# Single substitutions in a minibinder against a Leeuwenhoekiella protein

The target was a Leeuwenhoekiella protein annotated as a viral A-type inclusion protein, or possibly one domain of it, and the starting design was an 87-residue minibinder. All structures and binding effects described here were predicted by computation, not measured.

Target sequence: MNIFNKCLVVFACITLSASMSSCDANAALRDQYNTLFTEVIAIHDEIMPEMGKLTELQEQLQAQDSMTPAQQEILDKLKETDRSMMSWMHDFTDTYVKDRTPVAKMTAAELKENIEGLETELDEVKELRDFTNESIALAQKNLN

Starting design: SFKGMSEPKIKLVLANAMFKAIITIHQLAQQANASNPEERKVLAKESDEIVAEAKRILKAAREYGADKQLADLLEQLLDEYDELRAQ

Modelled complex:
């Protein structure tokens, strides 16, 4: 067997190995996708009990015979928090839940696009959490 | 039923049902690739229970006439679950 035939065999093995490694790359991207999705959901799950407090504070403010201008601003902020939560759930559902290609069937390009989107969602859900906590704290301070 | 609940409380009940449905749809979408069939079976059973409760909440919301937009969104999620479950 001459030197050209040996080179051809080595070339074929390298090419085959590269192809198999390329197929495995999507497993890492799927893991990254699922980790981000789970983290976004976990932060939102932290907010849900706080929404119970927010609901109680709205009821306390609205049960008064009258409200000061400062109390009206606090009530408006609590209502804005409610609207922000509903808007986020609507947008998240439309983007990442309804009519989705199963993660196992996503291409690398689809996975990378969704990973970037989920990184943005993570920042947004953290901002929602902070806004919720601030609104509750302001209302609690006023009603105490 | 939602009788006697405040508007913010009704929204909270619906939002919680939607959130649980979102989690369950994501988990079901992953089970087709699970390597452990017993884990898939347990996950599917837990998911069916969560969705059954969400369907009861949706029915109550429709009968009460609560928050049409949120109820419509919950219905879309539950339809998505049924499609994934049927695969």
């Amino acid at each position: 067997m001459n030197i050209f035939n040996k080179c051809l065999v080595v070339f074929a093995c390298i090419t085959l190995s590269a192809s198999m490694s390329s197929c495995d790359a999507n497993a890492a991207l799927r893991d990254q996708y699922n980790t981000l999705f789970t983290e976004v959901i976990a932060i939102h799950d932290e907010i849900m009990p706080e929404m119970g407090k927010l609901t109680e504070l709205q009821e306390q403010l609205q049960a008064q015979d009258s409200m000061t201008p400062a109390q009206q601003e606090i009530l408006d902020k609590l209502k804005e928090t409610d609207r922000s939560m509903m808007s986020w759930m609507h947008d998240f559902t439309d983007t990442y839940v309804k009519d989705r290609t199963p993660v196992a069937k996503m291409t690398a390009a689809e996975l990378k696009e969704n990973i970037e989107g989920l990184e943005t969602e993570l920042d947004e859900v953290k901002e929602l959490r902070d806004f919720t906590n601030e609104s509750i704290a302001l209302a609690q301070k006023n009603l105490n | 039923s939602f009788k006697g609940m405040s508007e913010p409380k009704i929204k909270l009940v619906l939002a919680n049902a939607m959130f649980k449905a979102i989690i369950t749809i994501h988990q079901l979408a992953q089970q087709a690739n699970a390597s452990n069939p017993e884990e898939r079976k347990v996950l599917a059973k837990e998911s069916d229970e969560i969705v059954a409760e969400a369907k009861r909440i949706l029915k109550a919301a429709r009968e009460y006439g609560a928050d049409k937009q949120l109820a419509d969104l919950l219905e879309q999620l539950l339809d998505e679950y049924d499609e994934l479950r049927a695969q």

The binder lay against a largely helical site using its first and third helices. On the first, Phe19 met the target's Ile41, His44, Asp45 and Met48, while Leu12, Ala15 and Met18 rested against target methionines. On the third, Leu70, Leu73 and Leu77 covered the target's Met86, His90, Thr93 and Val97. Hydrogen bonds linked binder Ser6, Gln30 and Gln76 to target Glu59, Asn34 and Lys98, respectively.

Each design carried one substitution in the parent sequence, meaning the best sequence up to that point, and was compared with that parent.

## F19Y

F19Y added a hydroxyl to Phe19, the first-helix ring lying against the target's Ile41, His44, Asp45 and Met48. The substitution was predicted to be harmless but no improvement, and was not kept. Tyr19 retained these partners except His44. Binder Pro8 and Lys11 gained contacts, while the binder's Ser6, Leu12 and Ile22 lost theirs with the target's Glu59, Met51 and Phe92, so gains and losses may have cancelled.

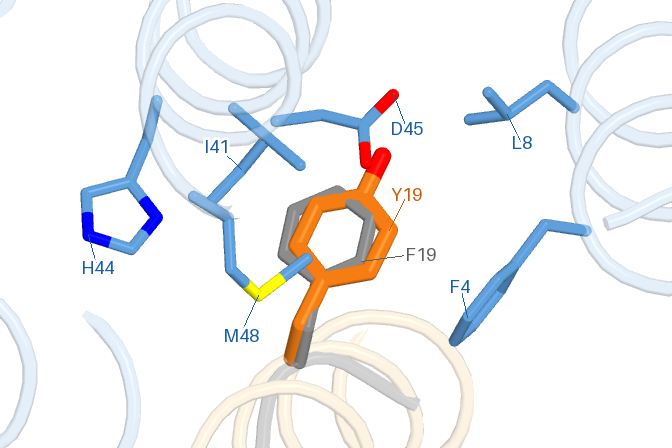
F19Y near target Ile41, His44, Asp45 and Met48, with the old binder overlaid on the new pose, the old side chain gray, the new one orange and target residues blue. Dashes in these pictures mark polar contacts in a single prediction; only those that persist from model to model count as bonds in the text.

## K11I

Lys11, on the first helix, only grazed the target's Met86 and was replaced with isoleucine. The design was inferior by the score and was dropped. It could not be placed reliably on the target. So slight an original contact does not explain the loss, although removing an exposed charge may have mattered.

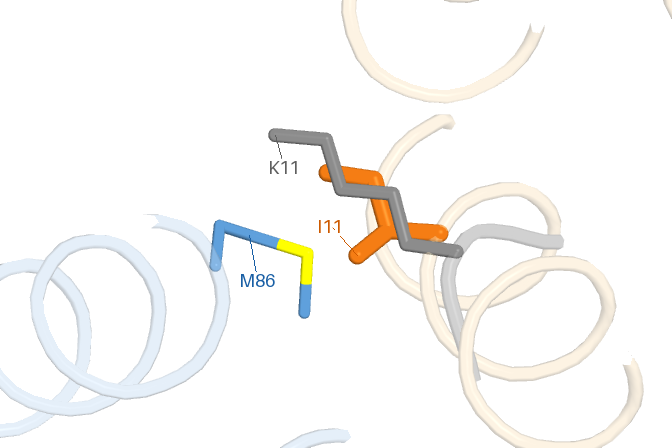
K11I beside target Met86.

## F19S

F19S exchanged the ring that covered the target's Ile41, His44, Asp45 and Met48 for a small polar group. The score was about level, and the parent sequence stayed. In a shifted pose, Ser19 hydrogen-bonded to target Asp45, and binder Lys11 formed a salt bridge with target Asp82. These polar contacts may have offset the lost packing.

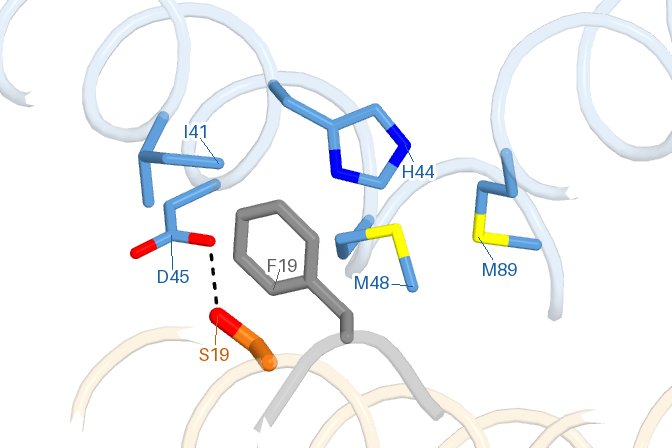
F19S with target Ile41, His44, Asp45, Met48 and Met89.

## H26I

His26, farther along the first helix, rested on the target's Phe37. Changing it to isoleucine was predicted to be very harmful, and histidine was retained. No dependable binding mode emerged. A flat, polar ring may suit this aromatic neighbor better than a branched aliphatic group does.

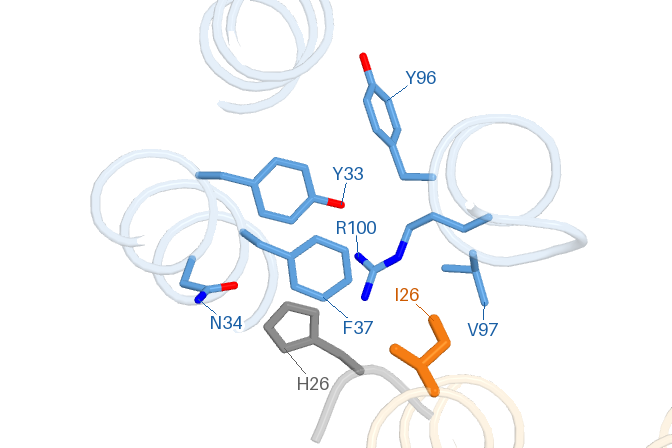
H26I among target Tyr33, Asn34, Phe37, Tyr96 and Val97.

## Q76N

Q76N shortened the third-helix glutamine that hydrogen-bonded to the target's Lys98. The design was neither superior nor inferior by the score and was not adopted. Asn76 scarcely reached Lys98, and the binder moved, bringing its Ala15 onto target Met48 and Met51. The original hydrogen bond therefore appeared dispensable.

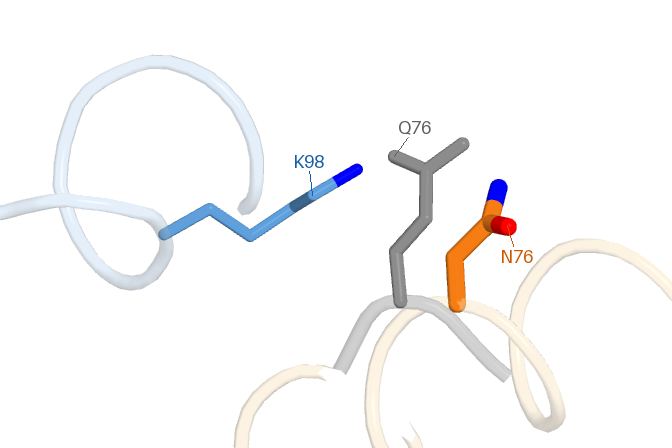
Q76N beside target Lys98.

## F19V

Valine was substituted for Phe19, which lay on the target's Ile41, His44, Asp45 and Met48. The predicted effect was neutral, leaving the parent sequence unchanged. Val19 reached only Asp45 and Met48, but binder Ile22 picked up target Ile41 and binder Lys11 paired with target Asp82. In this parent, other residues seemed able to compensate for the ring.

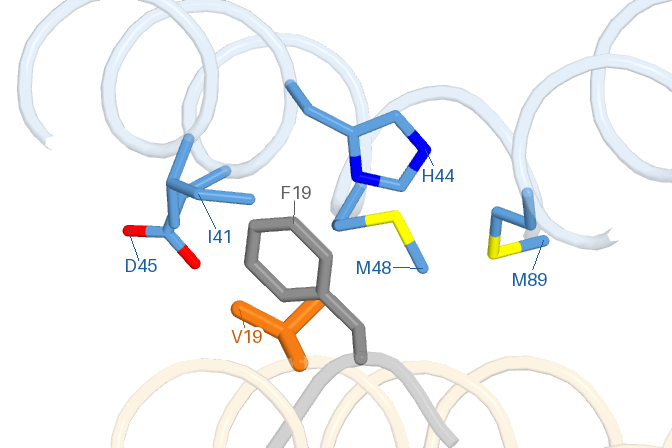
F19V with target Ile41, His44, Asp45, Met48 and Met89.

## N16W

N16W put a large indole on the first helix, where Asn16 had just brushed the target's Met48. The design was far inferior by the score and was discarded. Its position on the target was uncertain, possibly because the space beside Met48 could not accommodate tryptophan.

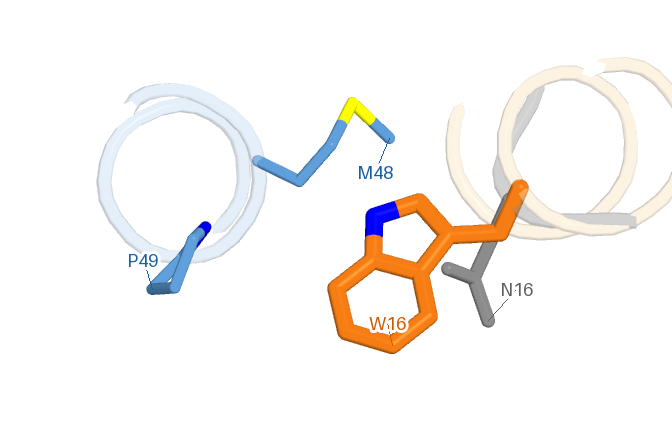
N16W near target Met48 and Pro49.

## I23W

Ile23, a first-helix residue packed against the target's Ile41, was enlarged to tryptophan. This was predicted to be harmful and was not carried forward. Trp23 still met Ile41, and binder His26 gained a hydrogen bond to target Thr38, but binder Ile22 and Gln30 lost target Val97 and Val103. The added bulk may have eased the helix away from those valines.

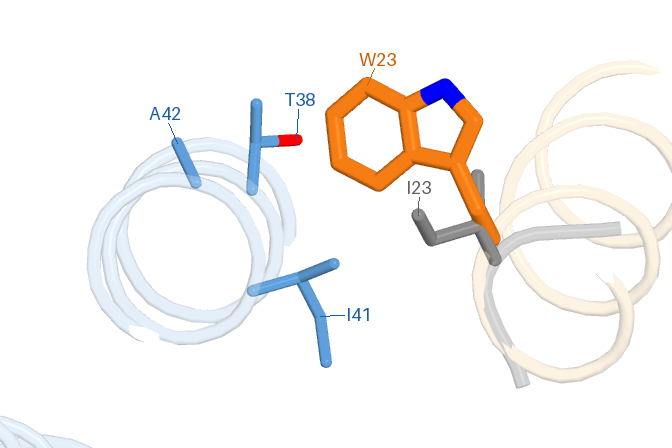
I23W with target Thr38, Ile41 and Ala42.

## Q76R

Q76R replaced the glutamine bonded to the target's Lys98 with a longer, positively charged residue. The design was superior by the score and became the parent sequence.

Arg76 itself made no persistent target contact. Instead the binder shifted, and its Phe19 left target Asp45 to sit among target Ile41, His44, Trp88, Met89, Phe92 and Thr93. Binder Leu12 gained target Met48, while binder Pro8 and Met18 lost contacts. The benefit probably came from this more hydrophobic seat for the ring, though how arginine caused the move was unclear.

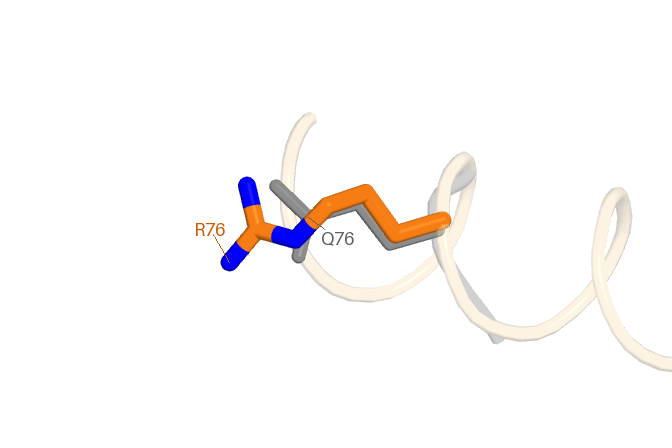
Q76R with the old binder overlaid on the new pose and no target residue near enough to draw.

## F19N

In the new parent, F19N put a polar amide in place of the ring lodged between the target's Ile41, Trp88, Met89 and Phe92. The result was inferior by the score, so Phe19 stayed. The binder adopted a different pose, with Asn19 hydrogen-bonded to target His44 and Asp45. Those bonds apparently could not replace the ring's more extensive packing in this parent.

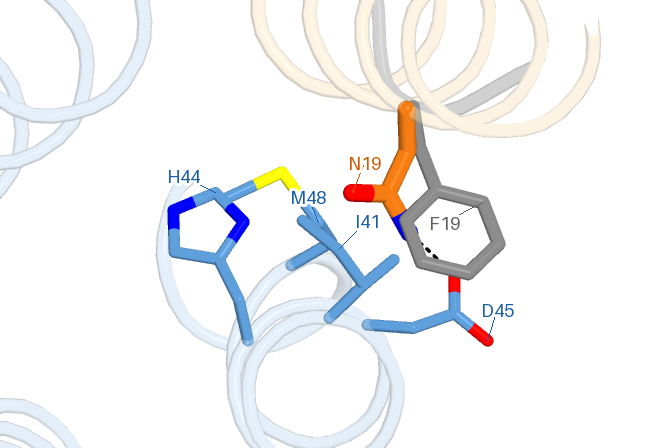
F19N near target Ile41, His44, Asp45 and Met48, with the old binder overlaid on the new pose.

## K20D

K20D reversed the charge of Lys20, a first-helix residue in marginal contact with the target's Asp45. It was predicted to be strongly harmful and was rejected. The complex had no reliable arrangement, plausibly because the two aspartates repelled each other.

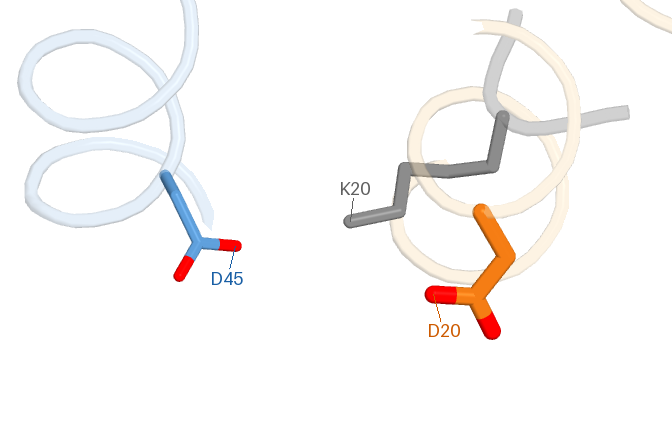
K20D beside target Asp45.

## L12F

Leu12, early in the first helix, lay on the target's Met48 and Met51. Phenylalanine here was predicted to be harmless, without an advantage that would displace the parent. Phe12 kept both partners and added target Met85 and Met86. Flexible methionines can adjust around a ring, which may explain the tolerance.

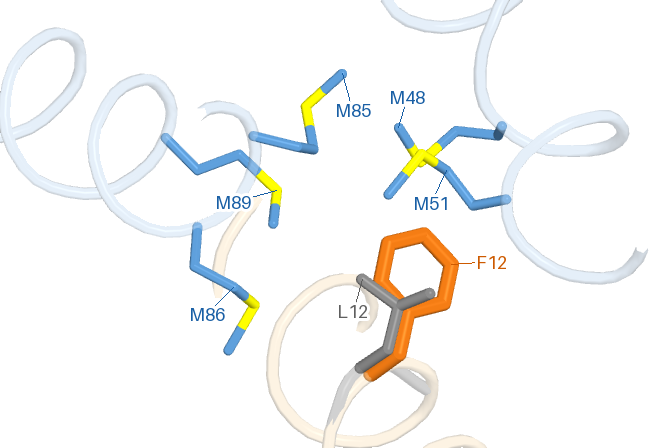
L12F among target Met48, Met51, Met85, Met86 and Met89.

## S6T

S6T added a methyl group to Ser6, the loop residue that hydrogen-bonded to the target's Glu59. By the score, the design was markedly inferior, and serine remained. The pose shifted and Thr6 held no lasting contact. Earlier designs had lost this bond without penalty, so its loss may not be the whole explanation.

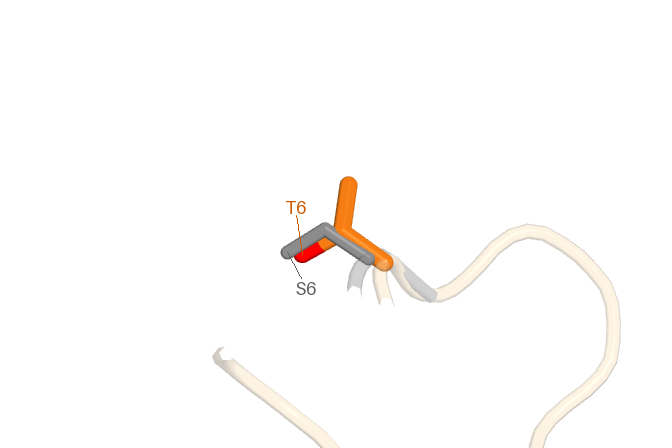
S6T with the old binder overlaid on the new pose and no target residue within drawing range.

## L12I

Leu12, resting on the target's Met48 and Met51, was changed to its isomer isoleucine. A large harmful effect was predicted, and the substitution was dropped. No trustworthy pose was obtained. Since phenylalanine had been tolerated, the likelier problem was branching next to the backbone, which alters both packing and helix preference.

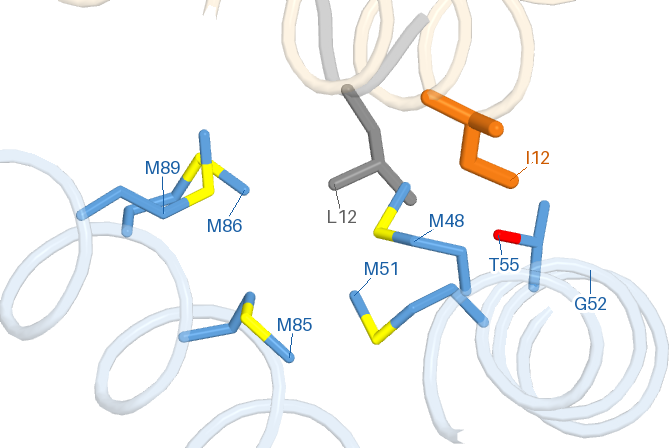
L12I with target Met48, Met51, Thr55, Met85 and Met86.

## S35K

Ser35, in the loop after the first helix, had no stable target contact and was changed to lysine. The design proved far inferior by the score and was set aside. The binder moved, although Lys35 also stayed clear of the target. The contacts offered no explanation.

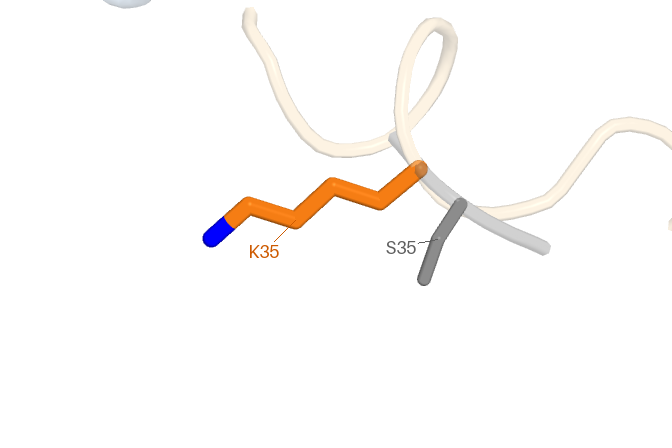
S35K with the old binder overlaid on the new pose and no target residue close enough to show.

## F19I

F19I offered an aliphatic side chain to the target pocket of Ile41, His44, Trp88, Met89, Phe92 and Thr93 occupied by Phe19. It was predicted to be very harmful and was not retained. Ile19 touched only His44 and Met89, and in the shifted pose binder Ile22 and Ile23 also lost packing. Hydrophobicity alone seemed insufficient. Valine had been tolerated, but before Q76R had reseated the ring.

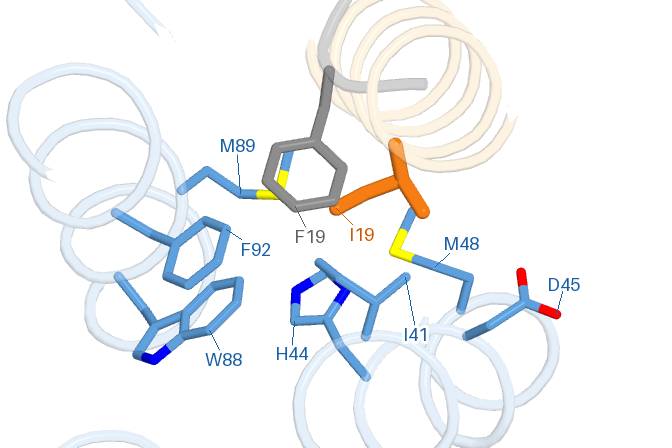
F19I among target Ile41, His44, Trp88, Met89 and Phe92.

## K20R

K20R kept the positive charge where Lys20 lightly touched the target's Asp45. The substitution was predicted to be helpful and joined Q76R in the parent sequence. The pose shifted, yet Arg20 still made only a glancing contact with Asp45. Together with K20D, this suggested a preference for positive charge, although the contacts did not show why arginine surpassed lysine.

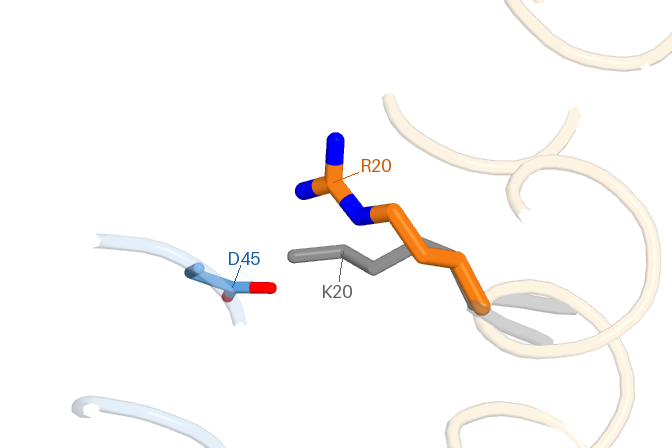
K20R beside target Asp45.

## N33H

Asn33, near the end of the first helix, had no consistent target contact in this parent and was replaced with histidine. The design was far superior by the score and was kept. His33 packed against Pro102 in a target loop. Elsewhere, binder Lys9 formed a salt bridge with target Glu56, and binder Asp67 and Gln69 engaged target His90, while binder Leu12 lost target Met48. Rings often pack well on proline, and this contact may have steadied the whole interface.

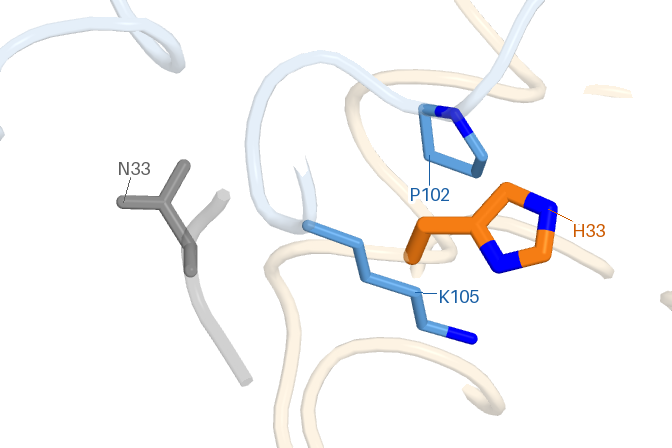
N33H near target Pro102 and Lys105, with the old binder overlaid on the new pose.

## The final design

The best design combined Q76R, K20R and N33H and was far superior to the start by the score.

Final sequence: SFKGMSEPKIKLVLANAMFRAIITIHQLAQQAHASNPEERKVLAKESDEIVAEAKRILKAAREYGADKQLADLLERLLDEYDELRAQ

Its interface was predicted with confidence. Binder Arg20 and Arg76 now formed salt bridges with target Asp45 and Asp99, respectively, although Arg76 also lay near the like-charged target Lys98. Neither bridge had been evident when its arginine was introduced.

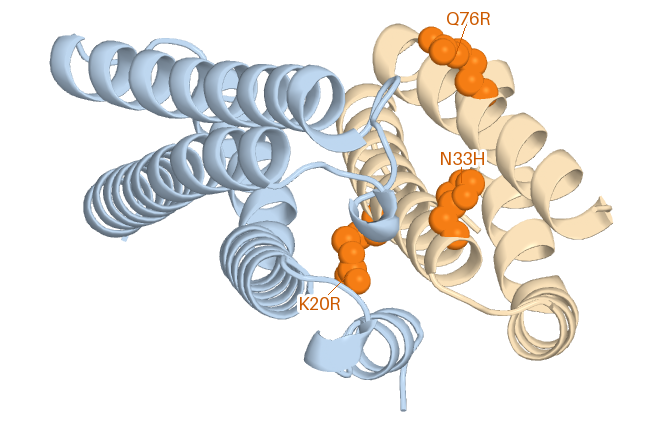
The final complex, with the target pale blue, the binder pale orange and the side chains that differ from the start as orange spheres.

## What the predictions favored

The predictions favored a hydrophobic center, with phenylalanine at binder position 19 once it was seated among the target's Ile41, Trp88, Met89 and Phe92. Around it, they favored leucine or phenylalanine at position 12 against the target's methionines, isoleucine at 23 against target Ile41, and histidine at 26. The third-helix leucines at 70, 73 and 77 also carried the interface but were not varied.

At the edges, the preferred binder residues were arginine at 20 and 76, facing target aspartates, serine at 6 by target Glu59, and histidine at 33 on target Pro102. The changes to avoid were aspartate at 20, tryptophan at 16 or 23, isoleucine at 11, 12 or 26, threonine at 6, lysine at 35 and, in the later pose, asparagine or isoleucine at 19.